# Substitutions in an antibody Fv against a Nocardia carrier domain-containing protein

The target, a carrier domain-containing protein from Nocardia: MRDFELDDLSRLYRACEGADVDLTDKTLDEPFAELGLDSLATIELAERIQREWHVRIPMLLPNETVEILRTPRLALQYVNKLLAAAHEQQ

The starting Fv (chains numbered sequentially; H: marks heavy, L: light, and no prefix the target): VH: QVQLQESGPGLVKPSQTLSLTCSFSGFAGYLIDAPVGWIRQPSGKGLEWLAHIWVEDETSYNPSLKSRLTISKDTSKNQVSLKITSVTAADTAVYFCARPLLGDPIFLSWGQGTLVTVSS VL: DIQMTQSTSSLSASVGDRVTITCRASQSIKEELNWYQQKPGKAVKLLIYWADVRPSGVPSRFSGSGSGTDYTLTISSLQQEDFATYFCQQGKELSMTFGQGTKLEIK

Modelled complex:
Amino acid sequence: MRDFELDDLSRLYRACEGADVDLTDKTLDEPFAELGLDSLATIELAERIQREWHVRIPMLLPNETVEILRTPRLALQYVNKLLAAAHEQQ
Amino acid sequence: QVQLQESGPGLVKPSQTLSLTCSFSGFAGYLIDAPVGWIRQPSGKGLEWLAHIWVEDETSYNPSLKSRLTISKDTSKNQVSLKITSVTAADTAVYFCARPLLGDPIFLSWGQGTLVTVSS
Amino acid sequence: DIQMTQSTSSLSASVGDRVTITCRASQSIKEELNWYQQKPGKAVKLLIYWADVRPSGVPSRFSGSGSGTDYTLTISSLQQEDFATYFCQQGKELSMTFGQGTKLEIK
Repeated sequence: MRDFELDDLSRLYRACEGADVDLTDKTLDEPFAELGLDSLATIELAERIQREWHVRIPMLLPNETVEILRTPRLALQYVNKLLAAAHEQQ
Repeated sequence: QVQLQESGPGLVKPSQTLSLTCSFSGFAGYLIDAPVGWIRQPSGKGLEWLAHIWVEDETSYNPSLKSRLTISKDTSKNQVSLKITSVTAADTAVYFCARPLLGDPIFLSWGQGTLVTVSS
Repeated sequence: DIQMTQSTSSLSASVGDRVTITCRASQSIKEELNWYQQKPGKAVKLLIYWADVRPSGVPSRFSGSGSGTDYTLTISSLQQEDFATYFCQQGKELSMTFGQGTKLEIK
């Protein structure tokens, strides 16, 4: 099981409505709202991550999902936390 | 915007079962997949976590209190309940329900709290 | 269990002061540390999660820092509404625990 990395996130972000740049170390703390993603597009990002990396990201309350995925750094931290939790439960 | 409100008996006699309810407003379907936790604060003391009901109805309990606690949800009433059996004066506290941030023990939103006194 | 210790039970300060509140865990909690504000008769409010993340809507004067076992909450310019009790909480284990609280009072 490998970690979810910035290149993985950048590829999935680029597939979302409004995205038009590659994510870099300089953008790690920029909110996705400043990187072209509205709330619906951020939920689309969450859905793409969930499908490709086989993690469960609750989306019933979209504003909470948007909060925990607000920046690339938070998204990396959250997804890697979910991946680590799944490994631990084996 | 989802809001939480605790409801409880106010006064309970020793050895009885304390029943608490957390009600949600602002989103009628909240409890289908959303986790809820209970925390208490005895008078003059800090906060003590009691129980959680997580996504997919998985439950977790404070190990020191587990034998006396039951958390459950009723999605038709949009409510979560906590029962504490065999109460004593040590169970006198303000009881809070709280909404954790999706899948993490980060208590994002709290109710106002309800005081429960255990006394004759 | 992971014990959370807030060594200062109360602090006195004036509006405009810079205030720091400390929290120590009995073992490493890997930045899974949250800060809450409690005022009498009010709902408890999340200020900081994962040691240094400020949720949307929390004033920028609140910041968190720390790693391993030692964590701080800083209020950069104290406002009238910031007089409250502050609790830290570890989320590393499901048996979640809180510090005893630090009450911030008007000097």

All structures and effects described here were computed from predicted models of the interface, and none was measured.

## H:A34F and H:V55D

H:A34 in CDR-H1 only grazed L60, and H:V55 in CDR-H2 had no stable target contact. Replacing both left computed binding about the same, so the starting design remained the running best. H:D55 formed a salt bridge with R56, while H:F34 lay against L61 as H:Y30 lost that contact, so one ring may simply have replaced another.

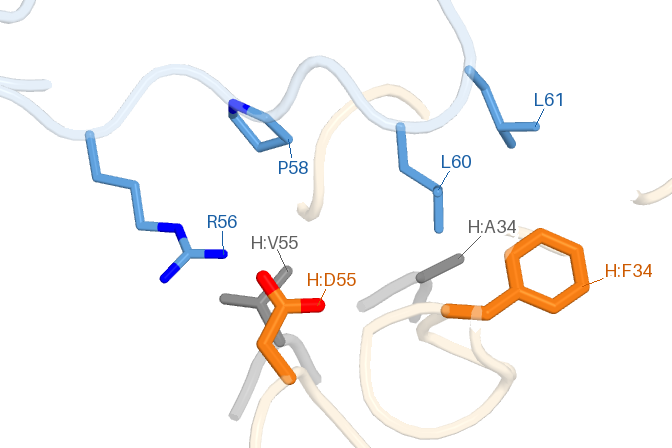
H:A34F and H:V55D near R56, L60 and L61, with old side chains gray, new ones orange and target residues blue. Only one of the repeated predictions is pictured each time, with dashes for its possible hydrogen bonds; the description keeps to bonds found in a majority of the models.

## H:Y30N and L:S56A

H:Y30 in CDR-H1 rested on L61, and L:S56 in CDR-L2 hydrogen-bonded to E67 through both backbone and side chain. The pair was predicted to be harmless but was not kept. H:N30 merely brushed L60, and L:A56 retained the backbone bond, suggesting that the ring and the serine hydroxyl were dispensable.

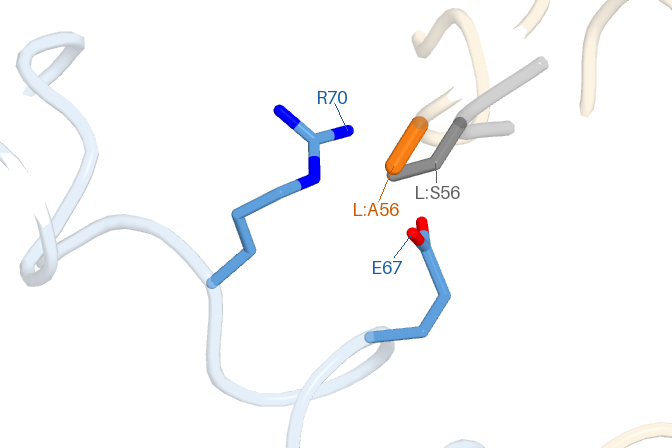
L:S56A beside E67 and R70.

## H:V55I and L:S56Y

This mutant enlarged H:V55, which lacked a steady partner, and L:S56, which bonded to E67. Computed binding hardly moved, and the running best stood. H:I55 just reached R56. L:Y56 preserved the backbone bond to E67, an interaction that needs no particular side chain.

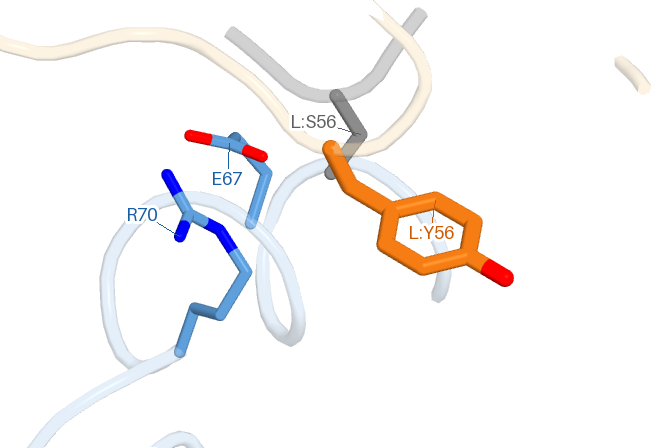
L:S56Y beside E67 and R70.

## H:Y30P and L:V53A

H:Y30 contacted L61, and L:V53 in CDR-L2 sat against L74. Their replacement was expected neither to help nor to hurt and was not adopted. H:P30 made no lasting contact and L:A53 scarcely reached L74, so both original contacts were probably peripheral.

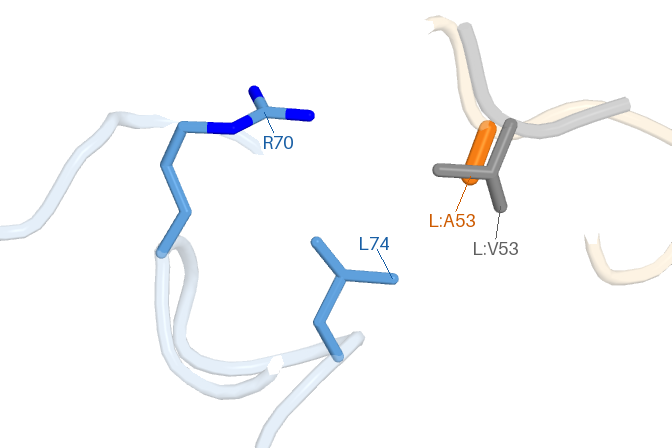
L:V53A near R70 and L74.

## H:L102H and L:V53Y

H:L102 in CDR-H3 packed against P58, E64 and T65, and L:V53 against L74. Computed binding went down, and the mutant was discarded. It could not be placed reliably on the target, leaving its contacts unknown. A polar histidine may have suited the leucine's site poorly, or the tyrosine may have fitted badly.

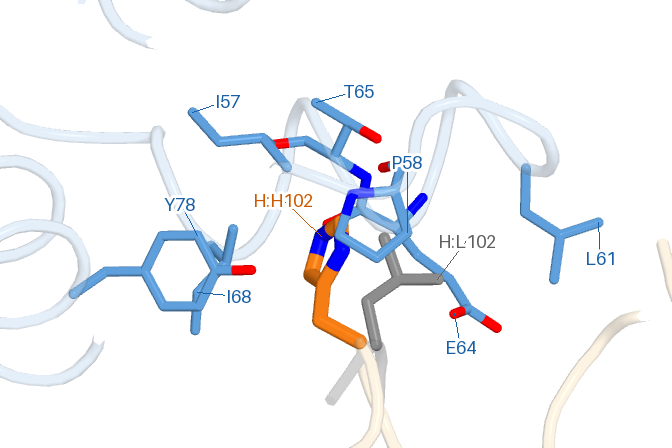
H:L102H among P58, E64, T65 and Y78.

## H:A34V and H:L102F

Larger hydrophobic residues replaced H:A34, at the edge of L60, and H:L102, against P58, E64 and T65. The prediction was essentially unchanged, as was the running best. H:V34 took over L61 from H:Y30, and H:F102 kept only P58, apparently rearranging the packing without improving it.

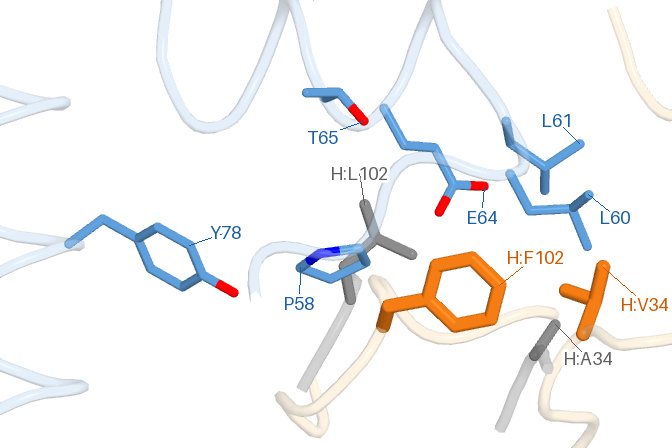
H:L102F and H:A34V with P58, L60, L61, E64 and T65.

## H:A34F and H:D104P

H:A34 lightly touched L60, while H:D104 in CDR-H3 formed a salt bridge with K81. Computed binding went up, and this mutant became the running best. H:P104 exchanged the bridge for packing against Y78, and H:F34 grazed L61. H:L101 and H:L102 left E64 and gained Y78 and R56 respectively, L:W50 gained Q77, and H:Y30 lost L61. Proline may have set the loop in a shape suited to Y78. H:A34F had earlier appeared in a neutral pair, though neither substitution was tested alone.

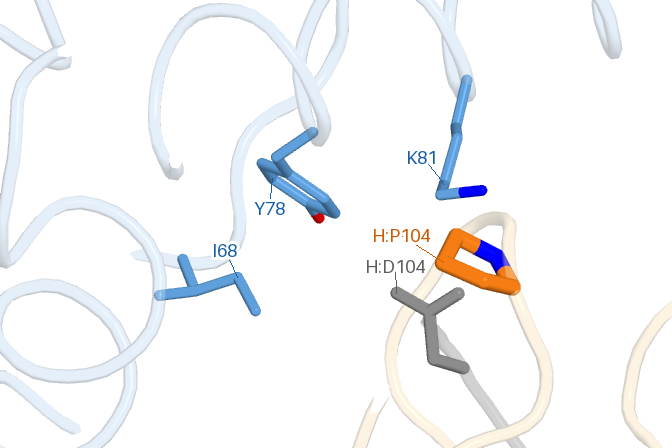
H:D104P near I68, Y78 and K81.

## H:V55W and L:Y49P

H:V55 now skimmed R56, and the framework residue L:Y49 hydrogen-bonded to E67 while lying against E67 and I68. These substitutions were predicted to be severely harmful and were rejected. No dependable model of the complex emerged. Proline removed both ring and hydroxyl and may have distorted the framework, although the bulky tryptophan could also have contributed.

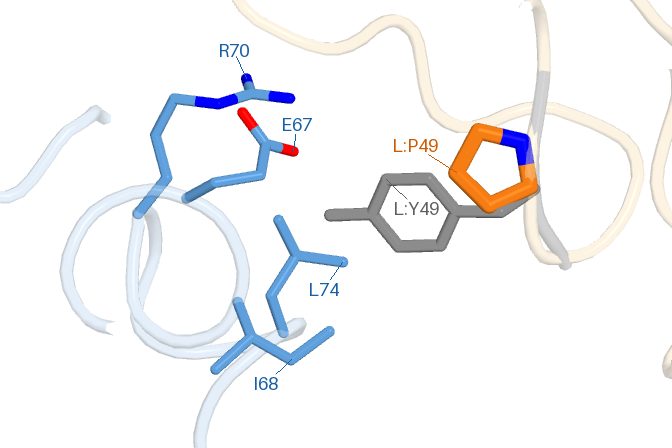
L:Y49P superimposed on the earlier design's pose, near E67, I68, R70 and L74.

## H:R99K and L:W50F

H:R99 in CDR-H3 formed a salt bridge with E64, and L:W50 in CDR-L2 spanned I68, L74, Q77, Y78 and K81. The pair was expected to hurt and was dropped. H:K99 kept the bridge and touched L61, but L:F50 retained only Q77. CDR-H3 contacts also shifted from Y78 and R56 back to E64 and T65. The smaller ring probably could not cover the same helical surface.

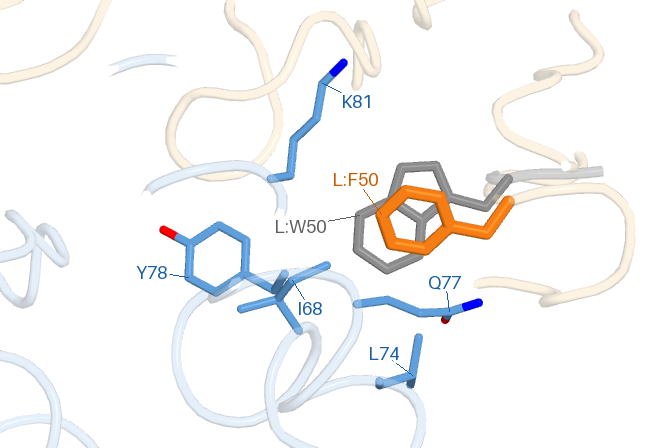
L:W50F with I68, L74, Q77, Y78 and K81.

## H:V55D and L:E32D

H:V55 made marginal contact with R56, and L:E32 in CDR-L1 formed a salt bridge with K81. Predicted to be helpful, both substitutions entered the running best. L:D32 maintained its bridge, and H:D55 added one to R56. The extra charge pair was a plausible cause, but it had brought no net gain in the first mutant, so its value may have depended on the altered CDR-H3.

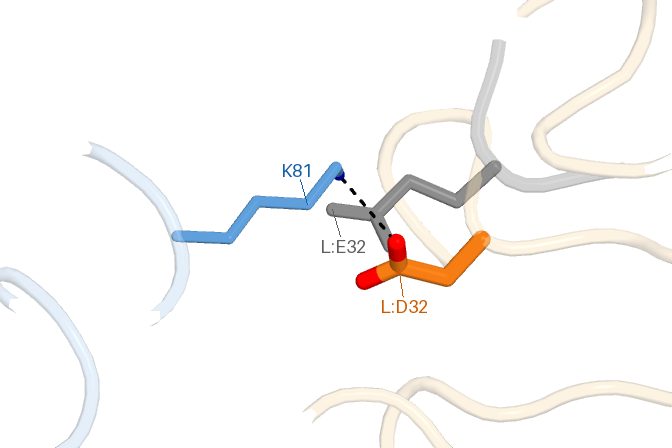
L:E32D beside K81.

## L:D32E and L:M96V

L:D32, paired with K81, reverted to glutamate, and L:M96 in CDR-L3, without a regular target contact, became valine. Computed binding stayed level, and neither was carried forward. The bridge persisted, L:V96 remained out of contact, and H:P104 lost Y78. Charge seemed to matter more than length opposite K81.

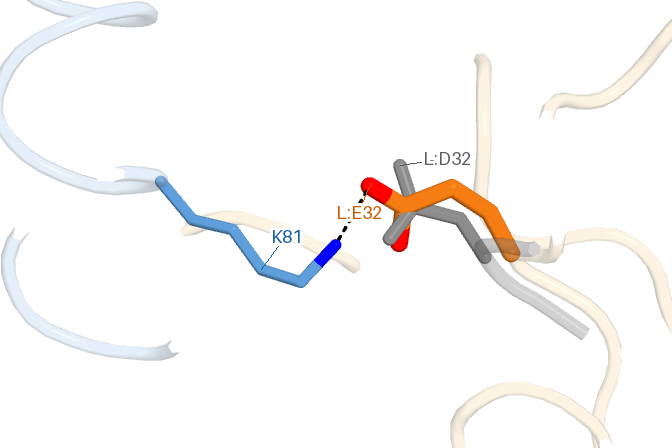
L:D32E beside K81.

## H:L108F and L:D32R

H:L108 in CDR-H3 lay against E64, and L:D32 paired with K81. This mutant lowered computed binding and was set aside. H:F108 touched E64 and E67, but L:R32 brought a positive charge close to K81, and heavy-chain packing against L60 and R56 was lost. Repulsion in place of a salt bridge was the likeliest explanation.

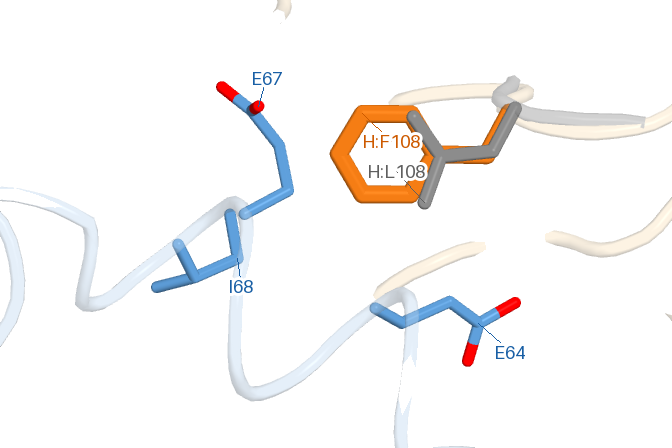
H:L108F near E64, E67 and I68.

## H:F34Y and L:Y49F

H:F34 rested on L60, while L:Y49 contacted I68 and hydrogen-bonded to the side chain and backbone of E67. Computed binding fell sharply, so the running best was retained. H:Y34 covered L60 and L61, whereas L:F49 kept only I68. H:R99 also lost L61, and L:S56 a hydrogen bond to R70. The hydroxyl of L:Y49 had probably anchored the light chain at E67, although H:Y34 could have added to the cost.

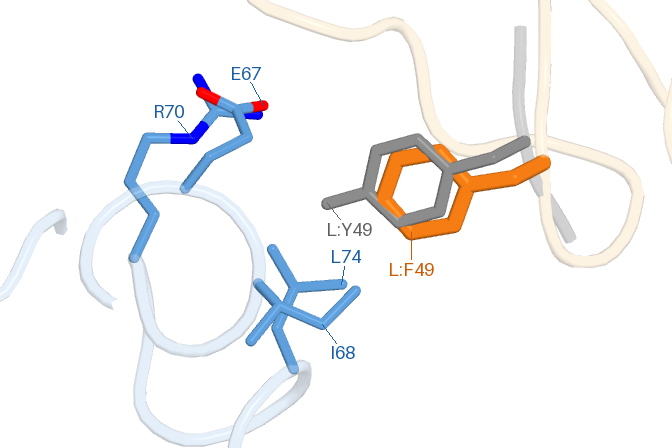
L:Y49F with E67, I68, R70 and L74.

## H:L102F and L:M96V

H:L102 now leaned on R56 and made a backbone hydrogen bond to Y78, while L:M96 still had no steady target partner. Together the substitutions were expected to help, giving a new running best. H:F102 kept both interactions, and L:V96 made none. Elsewhere, H:E58 gained a salt bridge with R56, and H:F27 and H:F34 lost L60. Each substitution had earlier been part of a neutral pair, and the contacts did not clearly explain the gain.

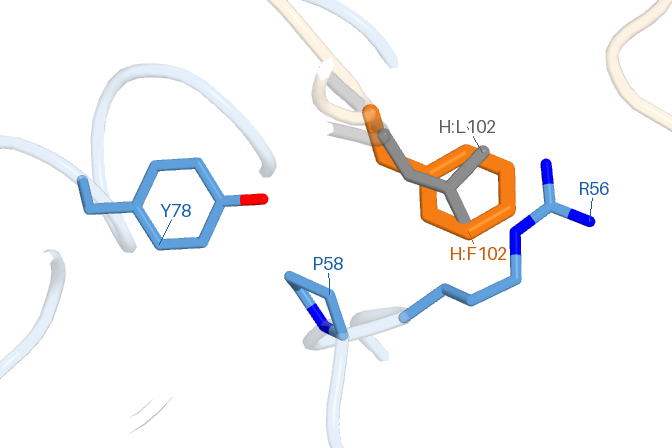
H:L102F near R56, P58 and Y78.

## H:W54D and H:L101V

H:W54 in CDR-H2 had no consistent target contact, and H:L101 in CDR-H3 touched P58, I68 and Y78. Computed binding rose, and the running best took both substitutions. H:D54 brushed R56, and H:V101 contacted L60, I68 and Y78. H:F34 gained M59 and L60, and H:P35 gained M59, while H:E58 and H:F102 released R56. The smaller side chains may have let CDR-H1 settle onto the target's loop, with the added acid suiting nearby R56.

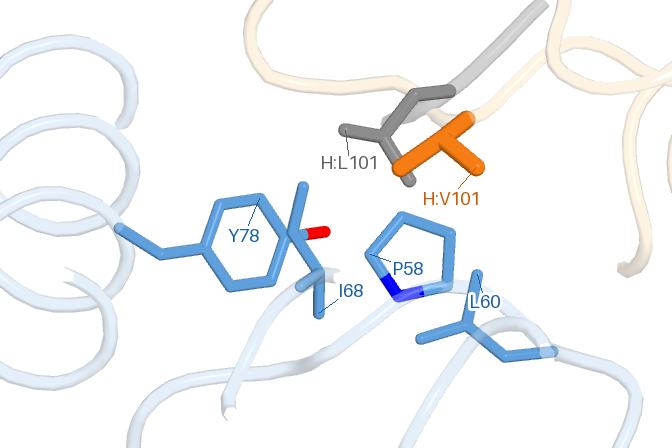
H:L101V among P58, L60, I68 and Y78.

## L:Y49F and L:V53W

L:Y49 hydrogen-bonded to E67 and touched I68, and L:V53 met L74. The mutant was predicted to be harmful and was not kept. L:W53 spread over R73, L74 and Q77, hydrogen-bonding to Q77, but L:F49 contacted only I68 and L74. H:F27 lost L61, and H:R99 its bond to the M59 backbone. The added packing apparently could not make up for losing E67.

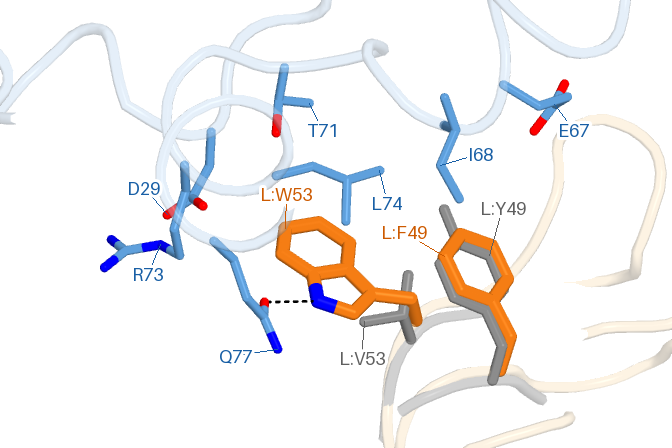
L:Y49F and L:V53W with E67, I68, R73, L74 and Q77.

## H:G103A and L:W50V

H:G103 in CDR-H3 lay at the fringe of Y78, K81 and L82, while L:W50 covered I68, L74, Q77, Y78 and K81. The pair was expected to hurt greatly and was rejected. H:A103 only grazed A85, and L:V50 hardly reached Q77. As with L:W50F, loss of the broad indole surface was the probable cause, although replacing glycine may also have strained the loop.

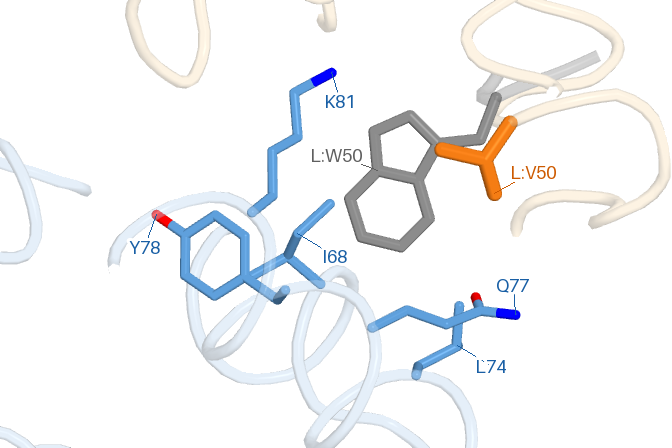
L:W50V with I68, L74, Q77, Y78 and K81.

## The resulting design and the target's preferences

The overall best design combined H:A34F, H:W54D, H:V55D, H:L101V, H:L102F, H:D104P, L:E32D and L:M96V. Its computed binding was far better than that of the start, and its interface was modelled with confidence.

Its sequence: VH: QVQLQESGPGLVKPSQTLSLTCSFSGFAGYLIDFPVGWIRQPSGKGLEWLAHIDDEDETSYNPSLKSRLTISKDTSKNQVSLKITSVTAADTAVYFCARPVFGPPIFLSWGQGTLVTVSS VL: DIQMTQSTSSLSASVGDRVTITCRASQSIKEDLNWYQQKPGKAVKLLIYWADVRPSGVPSRFSGSGSGTDYTLTISSLQQEDFATYFCQQGKELSVTFGQGTKLEIK

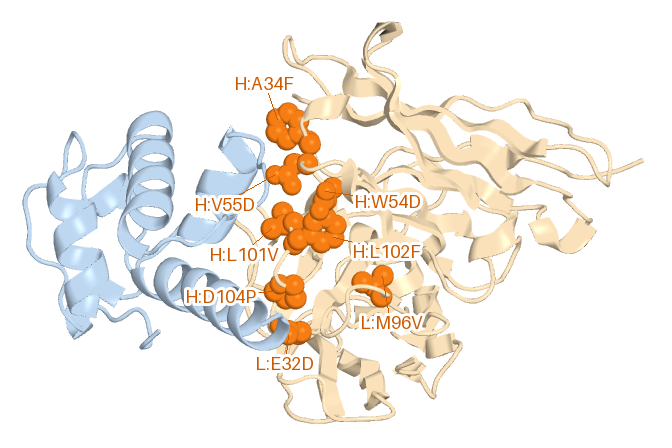
The whole final complex, with the target pale blue, the binder pale orange and side chains differing from the start as orange spheres.

Against the target's helices, the predictions favored a tyrosine hydroxyl at L:49 for E67 and a broad tryptophan at L:50 across I68, L74, Q77, Y78 and K81. They also favored complementary charges, with an acid of either length at L:32 for K81 and aspartate at H:55 for R56, while arginine at H:99 was retained opposite E64. In CDR-H3, the preferred combination placed valine at H:101, phenylalanine at H:102 and proline at H:104 around P58, I68, Y78 and K81, and phenylalanine at H:34 covered the hydrophobic loop from M59 to L61.

H:30 and L:56 tolerated varied side chains. The predictions argued against shrinking L:W50, removing the hydroxyl of L:Y49 or placing a positive charge opposite K81 and, less certainly, against histidine at H:102. Because every mutant carried two substitutions, these preferences for single positions remained inferences.